The target is a response regulator from Spirosoma, and the stretch modelled here may be only one domain of it. Response regulators are the proteins that carry out the output of bacterial two-component signalling. The binder is a 90-residue minibinder built from three helices.

Target sequence: MDDFNPPPATNRRTIQRTRILLIDDNPDQCDIIQTVLHDCMPEVDLSIASTGESAFNQLRHCLDAKQVLPRLILLDLYLPLAEDGFRIIEQAKSSDSPYRLVPITLLSQSVRQPDVQRGYDLGANSYIAKPTSYAQWLLYMESLRDYWWHTVTPPPG
Starting binder sequence: MSEEYEEVKKKAEKIYEKLEKELEKIKEKNEGFDEEKFESFKKLLRWVFDNNMKQYREVLEDGPDDADEYLIIYFLSFYLQFYTIKLQLQ

Predicted structure:
Amino acid sequence: MDDFNPPPATNRRTIQRTRILLIDDNPDQCDIIQTVLHDCMPEVDLSIASTGESAFNQLRHCLDAKQVLPRLILLDLYLPLAEDGFRIIEQAKSSDSPYRLVPITLLSQSVRQPDVQRGYDLGANSYIAKPTSYAQWLLYMESLRDYWWHTVTPPPG
Amino acid sequence: MSEEYEEVKKKAEKIYEKLEKELEKIKEKNEGFDEEKFESFKKLLRWVFDNNMKQYREVLEDGPDDADEYLIIYFLSFYLQFYTIKLQLQ
């Protein structure tokens, strides 16, 4: 059941104190995601940015305050145009970026191969078909929780 | 470093094979299945796996203290892609 855990490394650490940055300009979607995370993974700290400018201001603040960067960026591709999302990926993943190692998961209603391929060419790490309901979001977040539970909770003795 | 990466990659390939086999089981249960769509998803899953392993290799080369946490999250990214594909096939 839990064979999808990452392979062990020599110096394992838990990810219990995880910050996720959501970049999405739709406040109803942000409310859904925040509610789902609060309900099923209250240990995750969700930060929200409605624009690329706001997102990079938040990321810069983390560096300036010596806080841990978000471990995952959830990026809605359309902000409001797909080009806005692609520019965020390109900026975050550039070779000189202090954020280039932060994984980016794209959220998109479209499964069009050109958009998906371009996001990957720019450095995105995965793609999900953007859920449209609380129930669909819960399915994804429960999968995320199950993954982290198997990764961060040691088995009983 | 490259010995650590190769050990992780070898074990990750075993996990990949298990997940791909799970997708084959879904194909076997679904008569009239769109073969072109299935092959496209398999190609995507391999690409996502390879890309995330490549980025993990960059983490090892840069040497941050939290490389294990990056490995966990890169596998999460791969797993999310697998899960998305699984939902779209069912």
């Amino acid at each position: 059941m839990d064979d999808f855990n990452p392979p062990p490394a020599t110096n394992r650490r838990t990810i219990q104190r995880t910050r996720i940055l959501l970049i999405d300009d739709n406040p109803d979607q942000c409310d859904i995601i925040q509610t789902v995370l609060h309900d099923c993974m209250p240990e995750v700290d969700l930060s929200i940015a409605s624009t690329g400018e706001s997102a990079f201001n938040q990321l810069r603040h983390c560096l300036d305050a010596k806080q841990v960067l978000p471990r995952l960026i959830l990026l809605d591709l359309y902000l409001p145009l797909a080009e806005d999302g692609f520019r965020i990926i390109e900026q975050a993943k550039s070779s000189d970026s202090p954020y280039r190692l932060v994984p980016i998961t794209l959220l998109s209603q479209s499964v069009r191969q050109p958009d998906v391929q371009r996001g990957y060419d720019l450095g995105a790490n995965s793609y999900i078909a953007k859920p449209t309901s609380y129930a669909q979001w819960l399915l994804y977040m429960e999968s995320l929780r199950d993954y982290w539970w198997h990764t961060v909770t040691p088995p009983p003795g | 470093m490259s010995e650590e990466y190769e050990e992780v990659k070898k074990k990750a390939e075993k996990i990949y094979e298990k997940l791909e086999k799970e997708l084959e089981k879904i194909k076997e249960k679904n008569e009239g299945f769109d073969e072109e769509k299935f092959e496209s998803f398999k190609k995507l899953l391999r690409w996502v796996f390879d890309n995330n392993m490549k980025q993990y290799r960059e983490v090892l080369e840069d040497g941050p203290d939290d490389a294990d946490e990056y490995l966990i999250i890169y596998f999460l990214s791969f797993y999310l892609q697998f899960y998305t594909i699984k939902l779209q096939l069912q």

The site is a broad, mixed surface. The target's Tyr140, Leu144, Tyr147 and Trp148 form a greasy, aromatic helical patch, with the strand residues Ser126 to Ala129 alongside. Next to these lie Tyr120 and the polar loop Gly123 to Asn125, then a basic area around Arg71 and Arg100, and finally the N-terminal segment with Phe4, Pro6 and Pro7. In the starting model, binder helix 3 covered the helical patch and the strand, helix 2 met Tyr120, the loop and Arg100, and helix 1 leaned on the N-terminal segment. Everything below, structures and verdicts alike, comes from computed interface quality; no experiment stands behind it.

The first step combined W47Y, E58K, S77A and T84N. The variant's affinity was predicted to sink below that of the starting design, which remained the working design. On helix 2, Tyr47 still rested on the target's Tyr120, but Lys58 lost the salt bridge that Glu58 had made with the target's Arg100. On helix 3, Ala77 gave up its backbone hydrogen bond to Ser126, while Asn84 kept its bond to Tyr140 and added one to the backbone of Ala129. The likeliest liability was charge, since lysine cannot pair with an arginine.

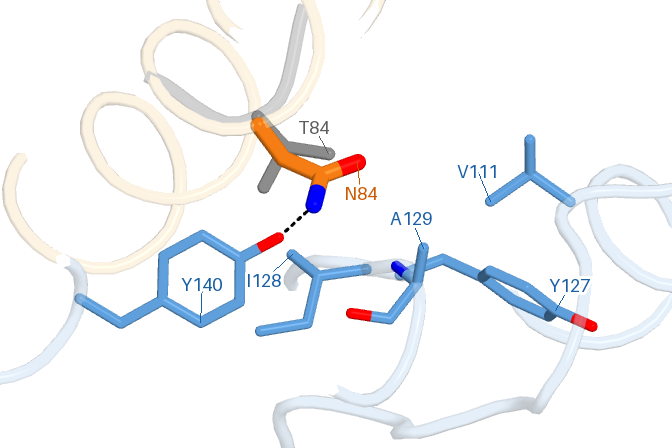
Close-up of T84N, with the old side chain in gray, the new one in orange and target residues Val111, Tyr127, Ile128, Ala129 and Tyr140 in blue. Here and below, any dashes link polar atoms that lie close in one sampled model; the description keeps to bonds found in a majority of the models.

The next step joined D65V, in the loop before helix 3, to Y79N and L87R on that helix. Modeling suggested that the binder lost a great deal of affinity for the target, so the starting design stood. Tyr79 had covered the target's Phe4 and Leu87 had covered its Tyr140. The model found no placement it could trust for the variant, so its new contacts cannot be read. Two apolar contacts had been traded for a polar and a charged side chain, which may be part of the reason.

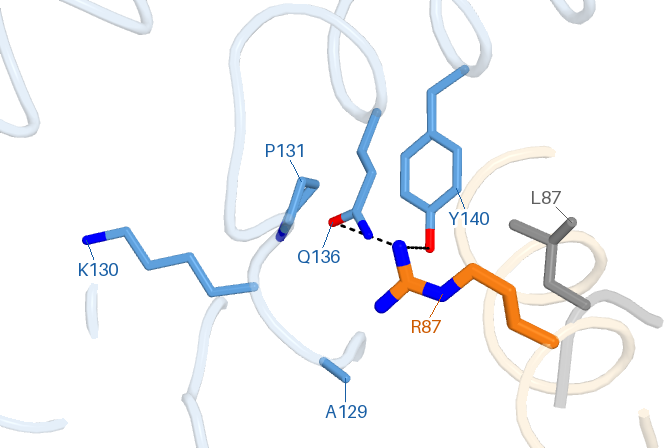
Close-up of L87R near target residues Ala129, Lys130, Pro131, Gln136 and Tyr140.

Q55D on helix 2 then came with I73F on helix 3. Against the target, this variant was predicted to perform worse than the working design, and it was dropped. Gln55 had reached the target's Lys93, Asn125 and the backbone of Gly123; the shorter Asp55 kept only Asn125. Phe73 stayed against Arg71 and Trp148 and picked up Thr18 and Leu72, but the whole binder shifted. The lost hydrogen bonds at position 55 probably cost more than the larger ring returned.

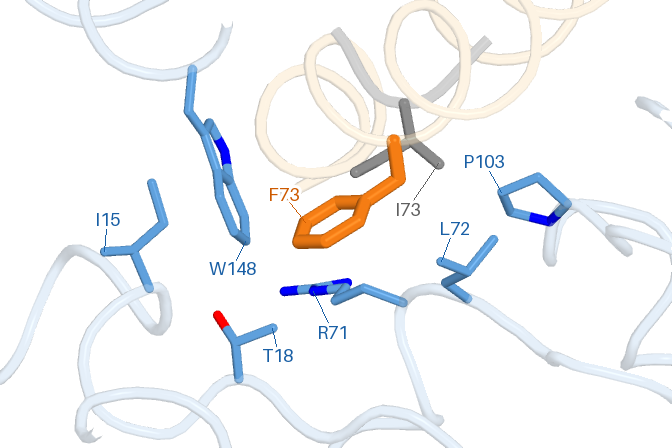
Close-up of I73F near target residues Ile15, Thr18, Arg71, Leu72, Pro103 and Trp148.

The following step changed four residues: Q55M and E58M on helix 2, and L80I and Q81E on helix 3. Predicted binding trailed that of the working design by a wide margin, and nothing was carried forward. Gln55 and Glu58 had served the polar loop and Arg100, while Gln81 had bonded to the target's Tyr120 and to the backbone of Tyr127. Again the model settled on no reliable placement. Methionine can supply neither the hydrogen bonds nor the charge lost on helix 2, a plausible contributor.

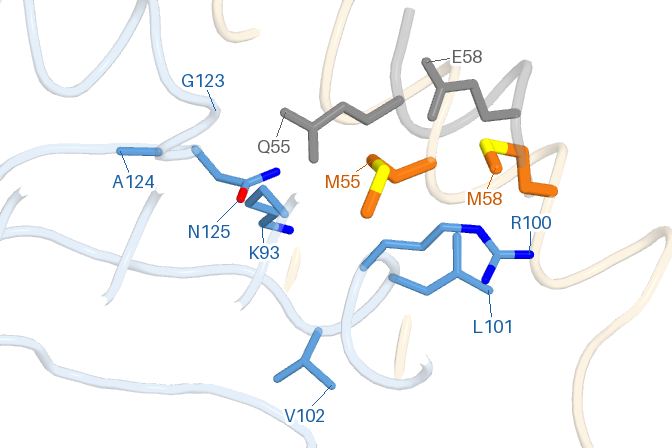
Close-up of Q55M and E58M near target residues Lys93, Arg100, Leu101, Val102, Gly123, Ala124 and Asn125.

L76F, Q81T and Q88M, all on helix 3, were tried together. The prediction was a steep decline from the working design, which was kept. Phe76 held on to the target's Leu144 and Tyr147 but not Trp148, and Met88 found Val111. Thr81 kept the bond to the backbone of Tyr127 and lost the one to the side chain of Tyr120. That missing bond may have mattered, though the three changes cannot be separated.

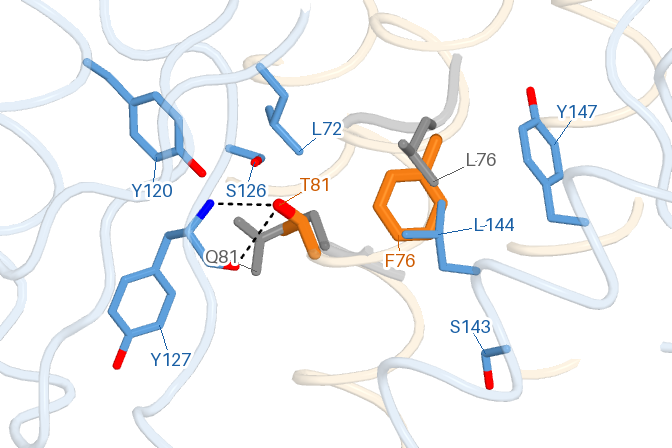
Close-up of L76F and Q81T near target residues Leu72, Tyr120, Ser126, Tyr127, Ser143, Leu144 and Tyr147.

A12I on helix 1 was paired with W47S on helix 2. The variant's affinity was expected to fall below that of the working design, so neither mutation was kept. Residue 12 had only grazed the target's Pro7, and isoleucine made no lasting contact there. Trp47 had lain against the target's Tyr120, whereas Ser47 touched nothing steadily. Serine is probably too small and polar to replace that apolar contact.

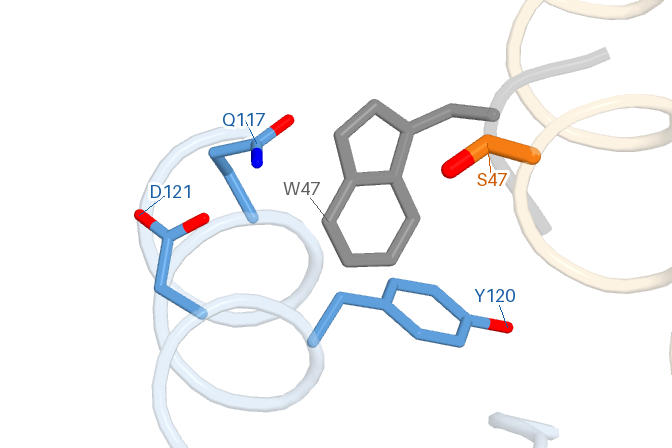
Close-up of W47S near target residues Gln117, Tyr120 and Asp121.

Q55D returned, this time with L80Q on helix 3. Modeling suggested a large loss of affinity for the target, and the working design was unchanged. Asp55 was again left with Asn125 alone. Gln80 sat against the target's Ile128 and Tyr140, closer than Leu80 had, yet nearby Thr84 lost its hydrogen bond to Tyr140 and Leu87 its contact with the same residue. An amide is a poor match for a surface as apolar as Ile128, which may have added to the damage.

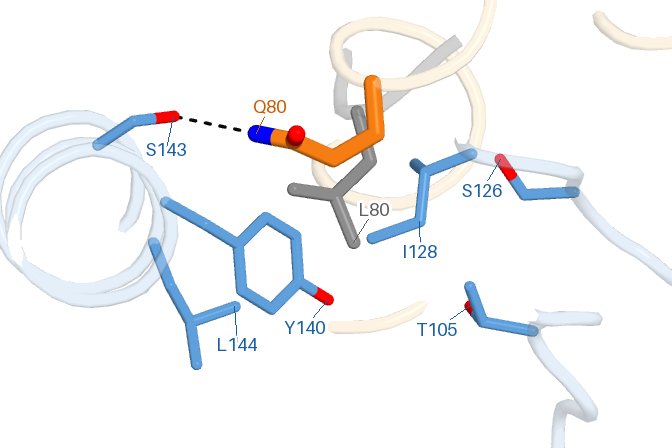
Close-up of L80Q near target residues Thr105, Ser126, Ile128, Tyr140, Ser143 and Leu144.

The next combination was E4N near the start of helix 1, with Y79N and Y83M on helix 3. Against the target, it was predicted to perform far worse than the working design, and it was set aside. Asn79 left Phe4 for Tyr147, and Met83 kept Ser143 but lost Tyr140. The binder also shifted, breaking the hydrogen bonds from Asn51 and Asn52 to the backbone of the target's loop. Losing two aromatic side chains from an aromatic patch probably weakened the fit.

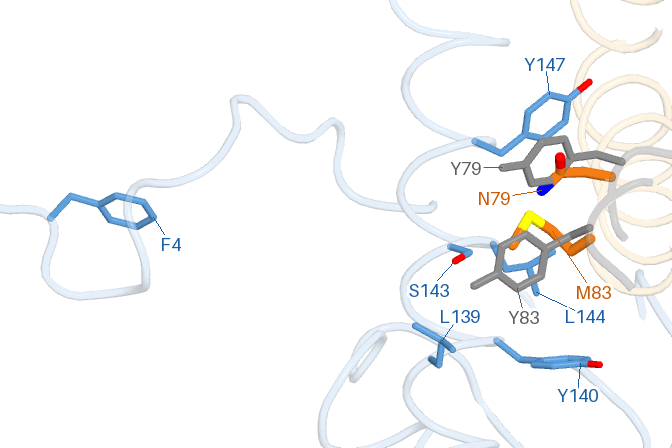
Close-up of Y79N and Y83M near target residues Phe4, Leu139, Tyr140, Ser143, Leu144 and Tyr147.

V59I on helix 2 was combined with L76I, Q81R and L87V on helix 3. Predicted binding was far behind that of the working design, which stayed in place. Val59 had touched the target's Leu101, Leu76 its Leu144, Tyr147 and Trp148, and Leu87 its Tyr140, while Gln81 held its two hydrogen bonds. Three of the swaps remained apolar and one introduced a positive charge. With no dependable placement for the variant, the contacts do not show which of them did the harm.

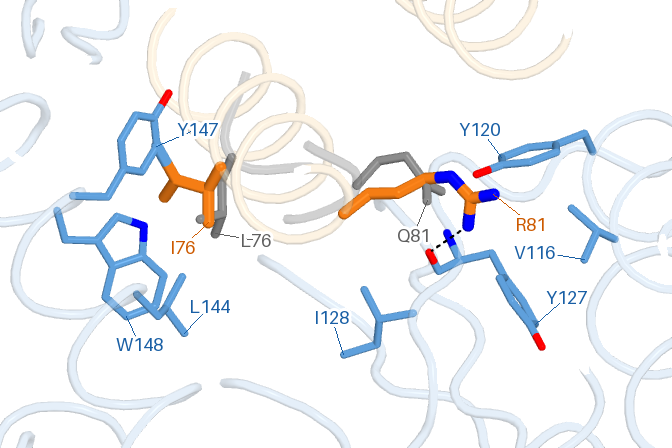
Close-up of L76I and Q81R near target residues Val116, Tyr120, Tyr127, Ile128, Leu144, Tyr147 and Trp148.

W47L on helix 2 was then tried with L80M and Y83I on helix 3. The prediction was an improvement, and this triple mutant became the working design. Leu47 kept its place against the target's Tyr120. Met80 made firm contact with Ile128 and Leu144, where Leu80 had only skimmed the surface, and Ile83 kept Tyr140 and Ser143 while adding Leu144. Flexible, apolar side chains probably suit this greasy patch, although the gain belongs to the set.

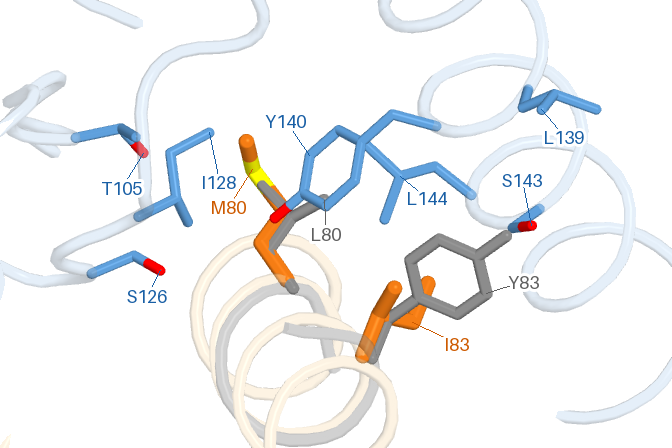
Close-up of L80M and Y83I near target residues Thr105, Ser126, Ile128, Leu139, Tyr140, Ser143 and Leu144.

On that new background came I15L in helix 1, N52L in helix 2 and D68I at the start of helix 3. The variant's affinity was predicted to drop below that of the working design, so all three were discarded. Residue 15 merely brushed the target's Tyr147 in either form, and residue 68 had no lasting partner before or after. Asn52, however, had bonded to both the side chain and the backbone of the target's Asn125, and Leu52 could only lie against it. Losing those hydrogen bonds is the likeliest cost.

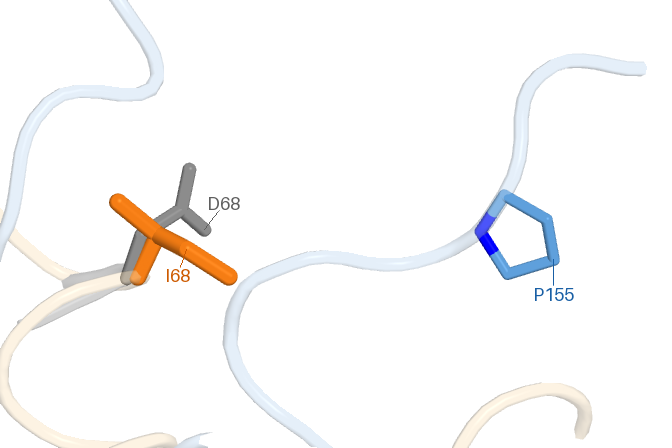
Close-up of D68I near target residue Pro155.

Four helix 3 mutations followed: I72T, S77D, F78I and Q88I. Modeling suggested that the binder lost much of its affinity for the target, and the working design held. Thr72 still met Trp148, and residues 78 and 88 were marginal throughout. Asp77 exchanged the backbone hydrogen bond to Ser126 for a bond to Thr105, and Gln81 let go of Tyr120. A charge placed beside the strand may have disturbed this area, but the contacts do not fully account for so large a drop.

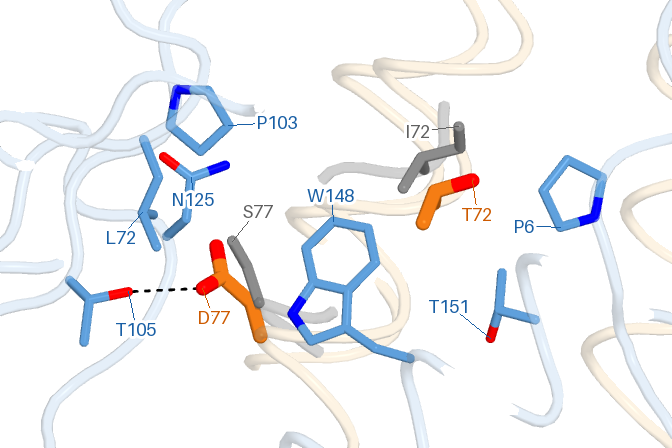
Close-up of S77D and I72T near target residues Pro6, Leu72, Pro103, Thr105, Asn125, Trp148 and Thr151.

E58D on helix 2 was tested with F75Y on helix 3. Against the target, the pair was predicted to perform worse than the working design and went no further. Asp58 kept the negative charge but only grazed Arg100 and Leu101, so the salt bridge was gone. Tyr75 lost the light touch Phe75 had on the target's Tyr147. Aspartate is one carbon shorter than glutamate, and that probably left it short of the arginine.

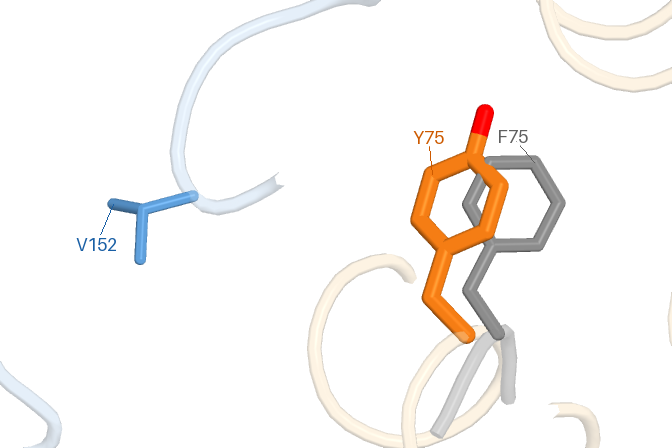
Close-up of F75Y near target residue Val152.

D62K on helix 2 and Q81M on helix 3 made up the next step. Predicted binding trailed that of the working design badly, and both were rejected. Asp62 had formed a salt bridge with the target's Arg100, and Lys62 set a like charge close to it. Met81 lay against Tyr127 but lost every hydrogen bond Gln81 had made, including the one to Tyr120. Charge repulsion and lost polar contacts could each explain the fall.

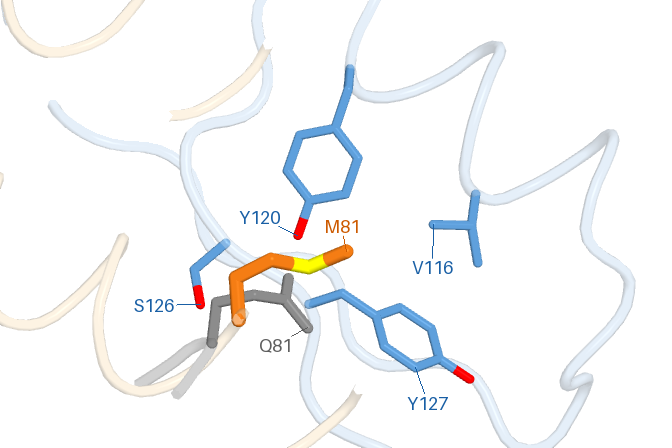
Close-up of Q81M near target residues Val116, Tyr120, Ser126 and Tyr127.

I72P, I73F, S77A and Y79W then went into helix 3 together. The prediction showed no real departure from the working design, which was retained. Pro72 made a backbone hydrogen bond to Tyr147, Phe73 reached Thr18, Ala77 kept its backbone bond to Ser126, and Trp79 stayed on Tyr147 and bonded to Ser143. The binder shifted, however, and Asp62 lost its salt bridge with Arg100. Gains and losses seem to have roughly cancelled.

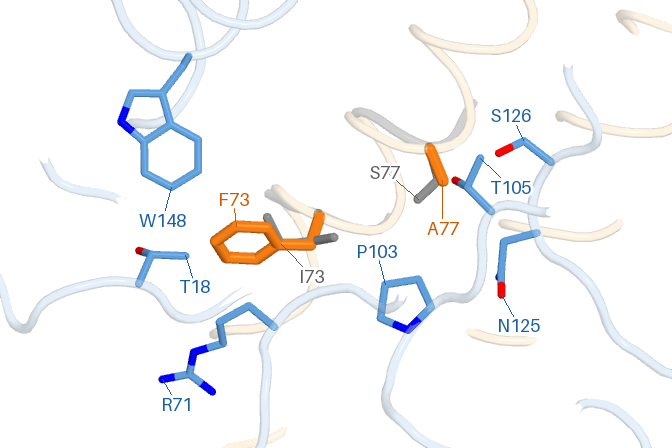
Close-up of I73F and S77A near target residues Thr18, Arg71, Pro103, Thr105, Asn125, Ser126 and Trp148.

T84S and L87M, near the end of helix 3, came next. The variant's affinity was predicted to rise above that of the working design, and it took over that role. Ser84 stayed against Ile128 and exchanged its hydrogen bond to Tyr140 for one to the backbone of Ala129. Met87 kept Tyr140 and also reached Gln136. The longer, still apolar methionine may have helped, but the two changes were never tested apart.

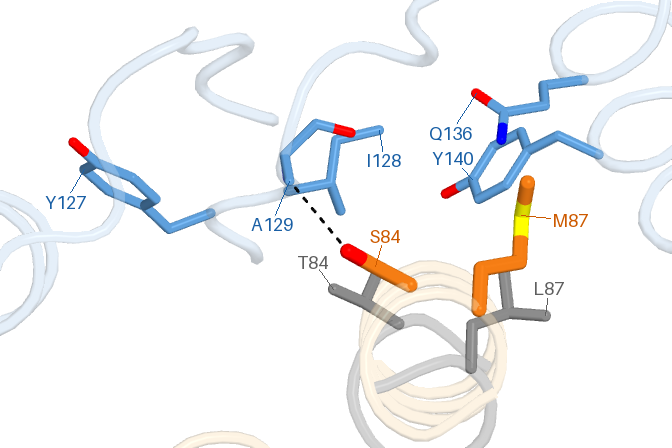
Close-up of T84S and L87M near target residues Tyr127, Ile128, Ala129, Gln136 and Tyr140.

The last step combined L19M on helix 1, L44T and V48S on helix 2, and Q81T on helix 3. Modeling suggested that the binder gained affinity for the target, and the variant was adopted. Met19 stayed on Phe4, and Thr44 moved from Tyr120 to Val116. Ser48 kept Tyr120 and added a hydrogen bond to the backbone of Asn125. Thr81, unlike in its earlier trial, held Tyr120 and also bonded to Ser126. Small polar side chains probably suit this edge of the site, where hydrogen-bonding partners are plentiful.

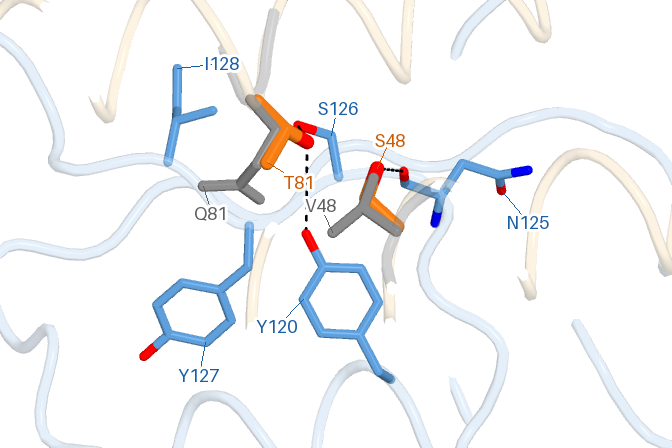
Close-up of Q81T and V48S near target residues Tyr120, Asn125, Ser126, Tyr127 and Ile128.

That variant was the best design of the run, predicted to be far better than the starting one, with a confidently modelled interface. It carries nine mutations: L19M, L44T, W47L, V48S, L80M, T81 in place of Gln81, Y83I, T84S and L87M.

Final binder sequence: MSEEYEEVKKKAEKIYEKMEKELEKIKEKNEGFDEEKFESFKKTLRLSFDNNMKQYREVLEDGPDDADEYLIIYFLSFYMTFISIKMQLQ

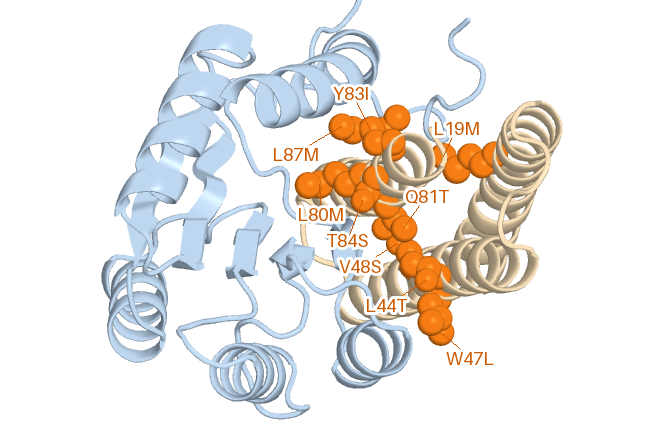
The whole final complex, with the target in pale blue, the binder in pale orange, and the side chains that differ from the start shown as orange spheres.

No step changed one residue alone, so what follows is what the predictions favor, not proof for any single position. Against the target's Tyr140, Leu144 and Tyr147, they favor apolar side chains on helix 3: methionine at 80 and 87, isoleucine at 83, and the original leucine at 76. Sets that put glutamine at 80 or arginine at 87 fell far behind, though so did some with apolar swaps, so greasiness alone is not enough. Position 79 seems to want an aromatic ring: tryptophan appeared in a set that held level, asparagine in two that fell far.

Around Tyr120 and the loop, the target appears to want an apolar residue at 47 and hydrogen-bonding ones nearby. Asn52 and Gln55 are best left alone, since every set that replaced either lost ground. At 81, a side chain that bonds to Tyr120 looks valuable: threonine appeared in a losing set without that bond and in a winning one with it, while glutamate, arginine and methionine appeared only in sets that fell far.

Arg100 calls for negative charge. Glu58 and Asp62 both supply it, and lysine at either place, or a shortened or neutral residue at 58, came only with losses. A binder for this site should therefore keep its acids facing the arginines, its hydrogen bonds on the loop and strand, and its flexible apolar side chains on the aromatic helix, and avoid putting positive charge near Arg100 or giving up polar contacts for bulk.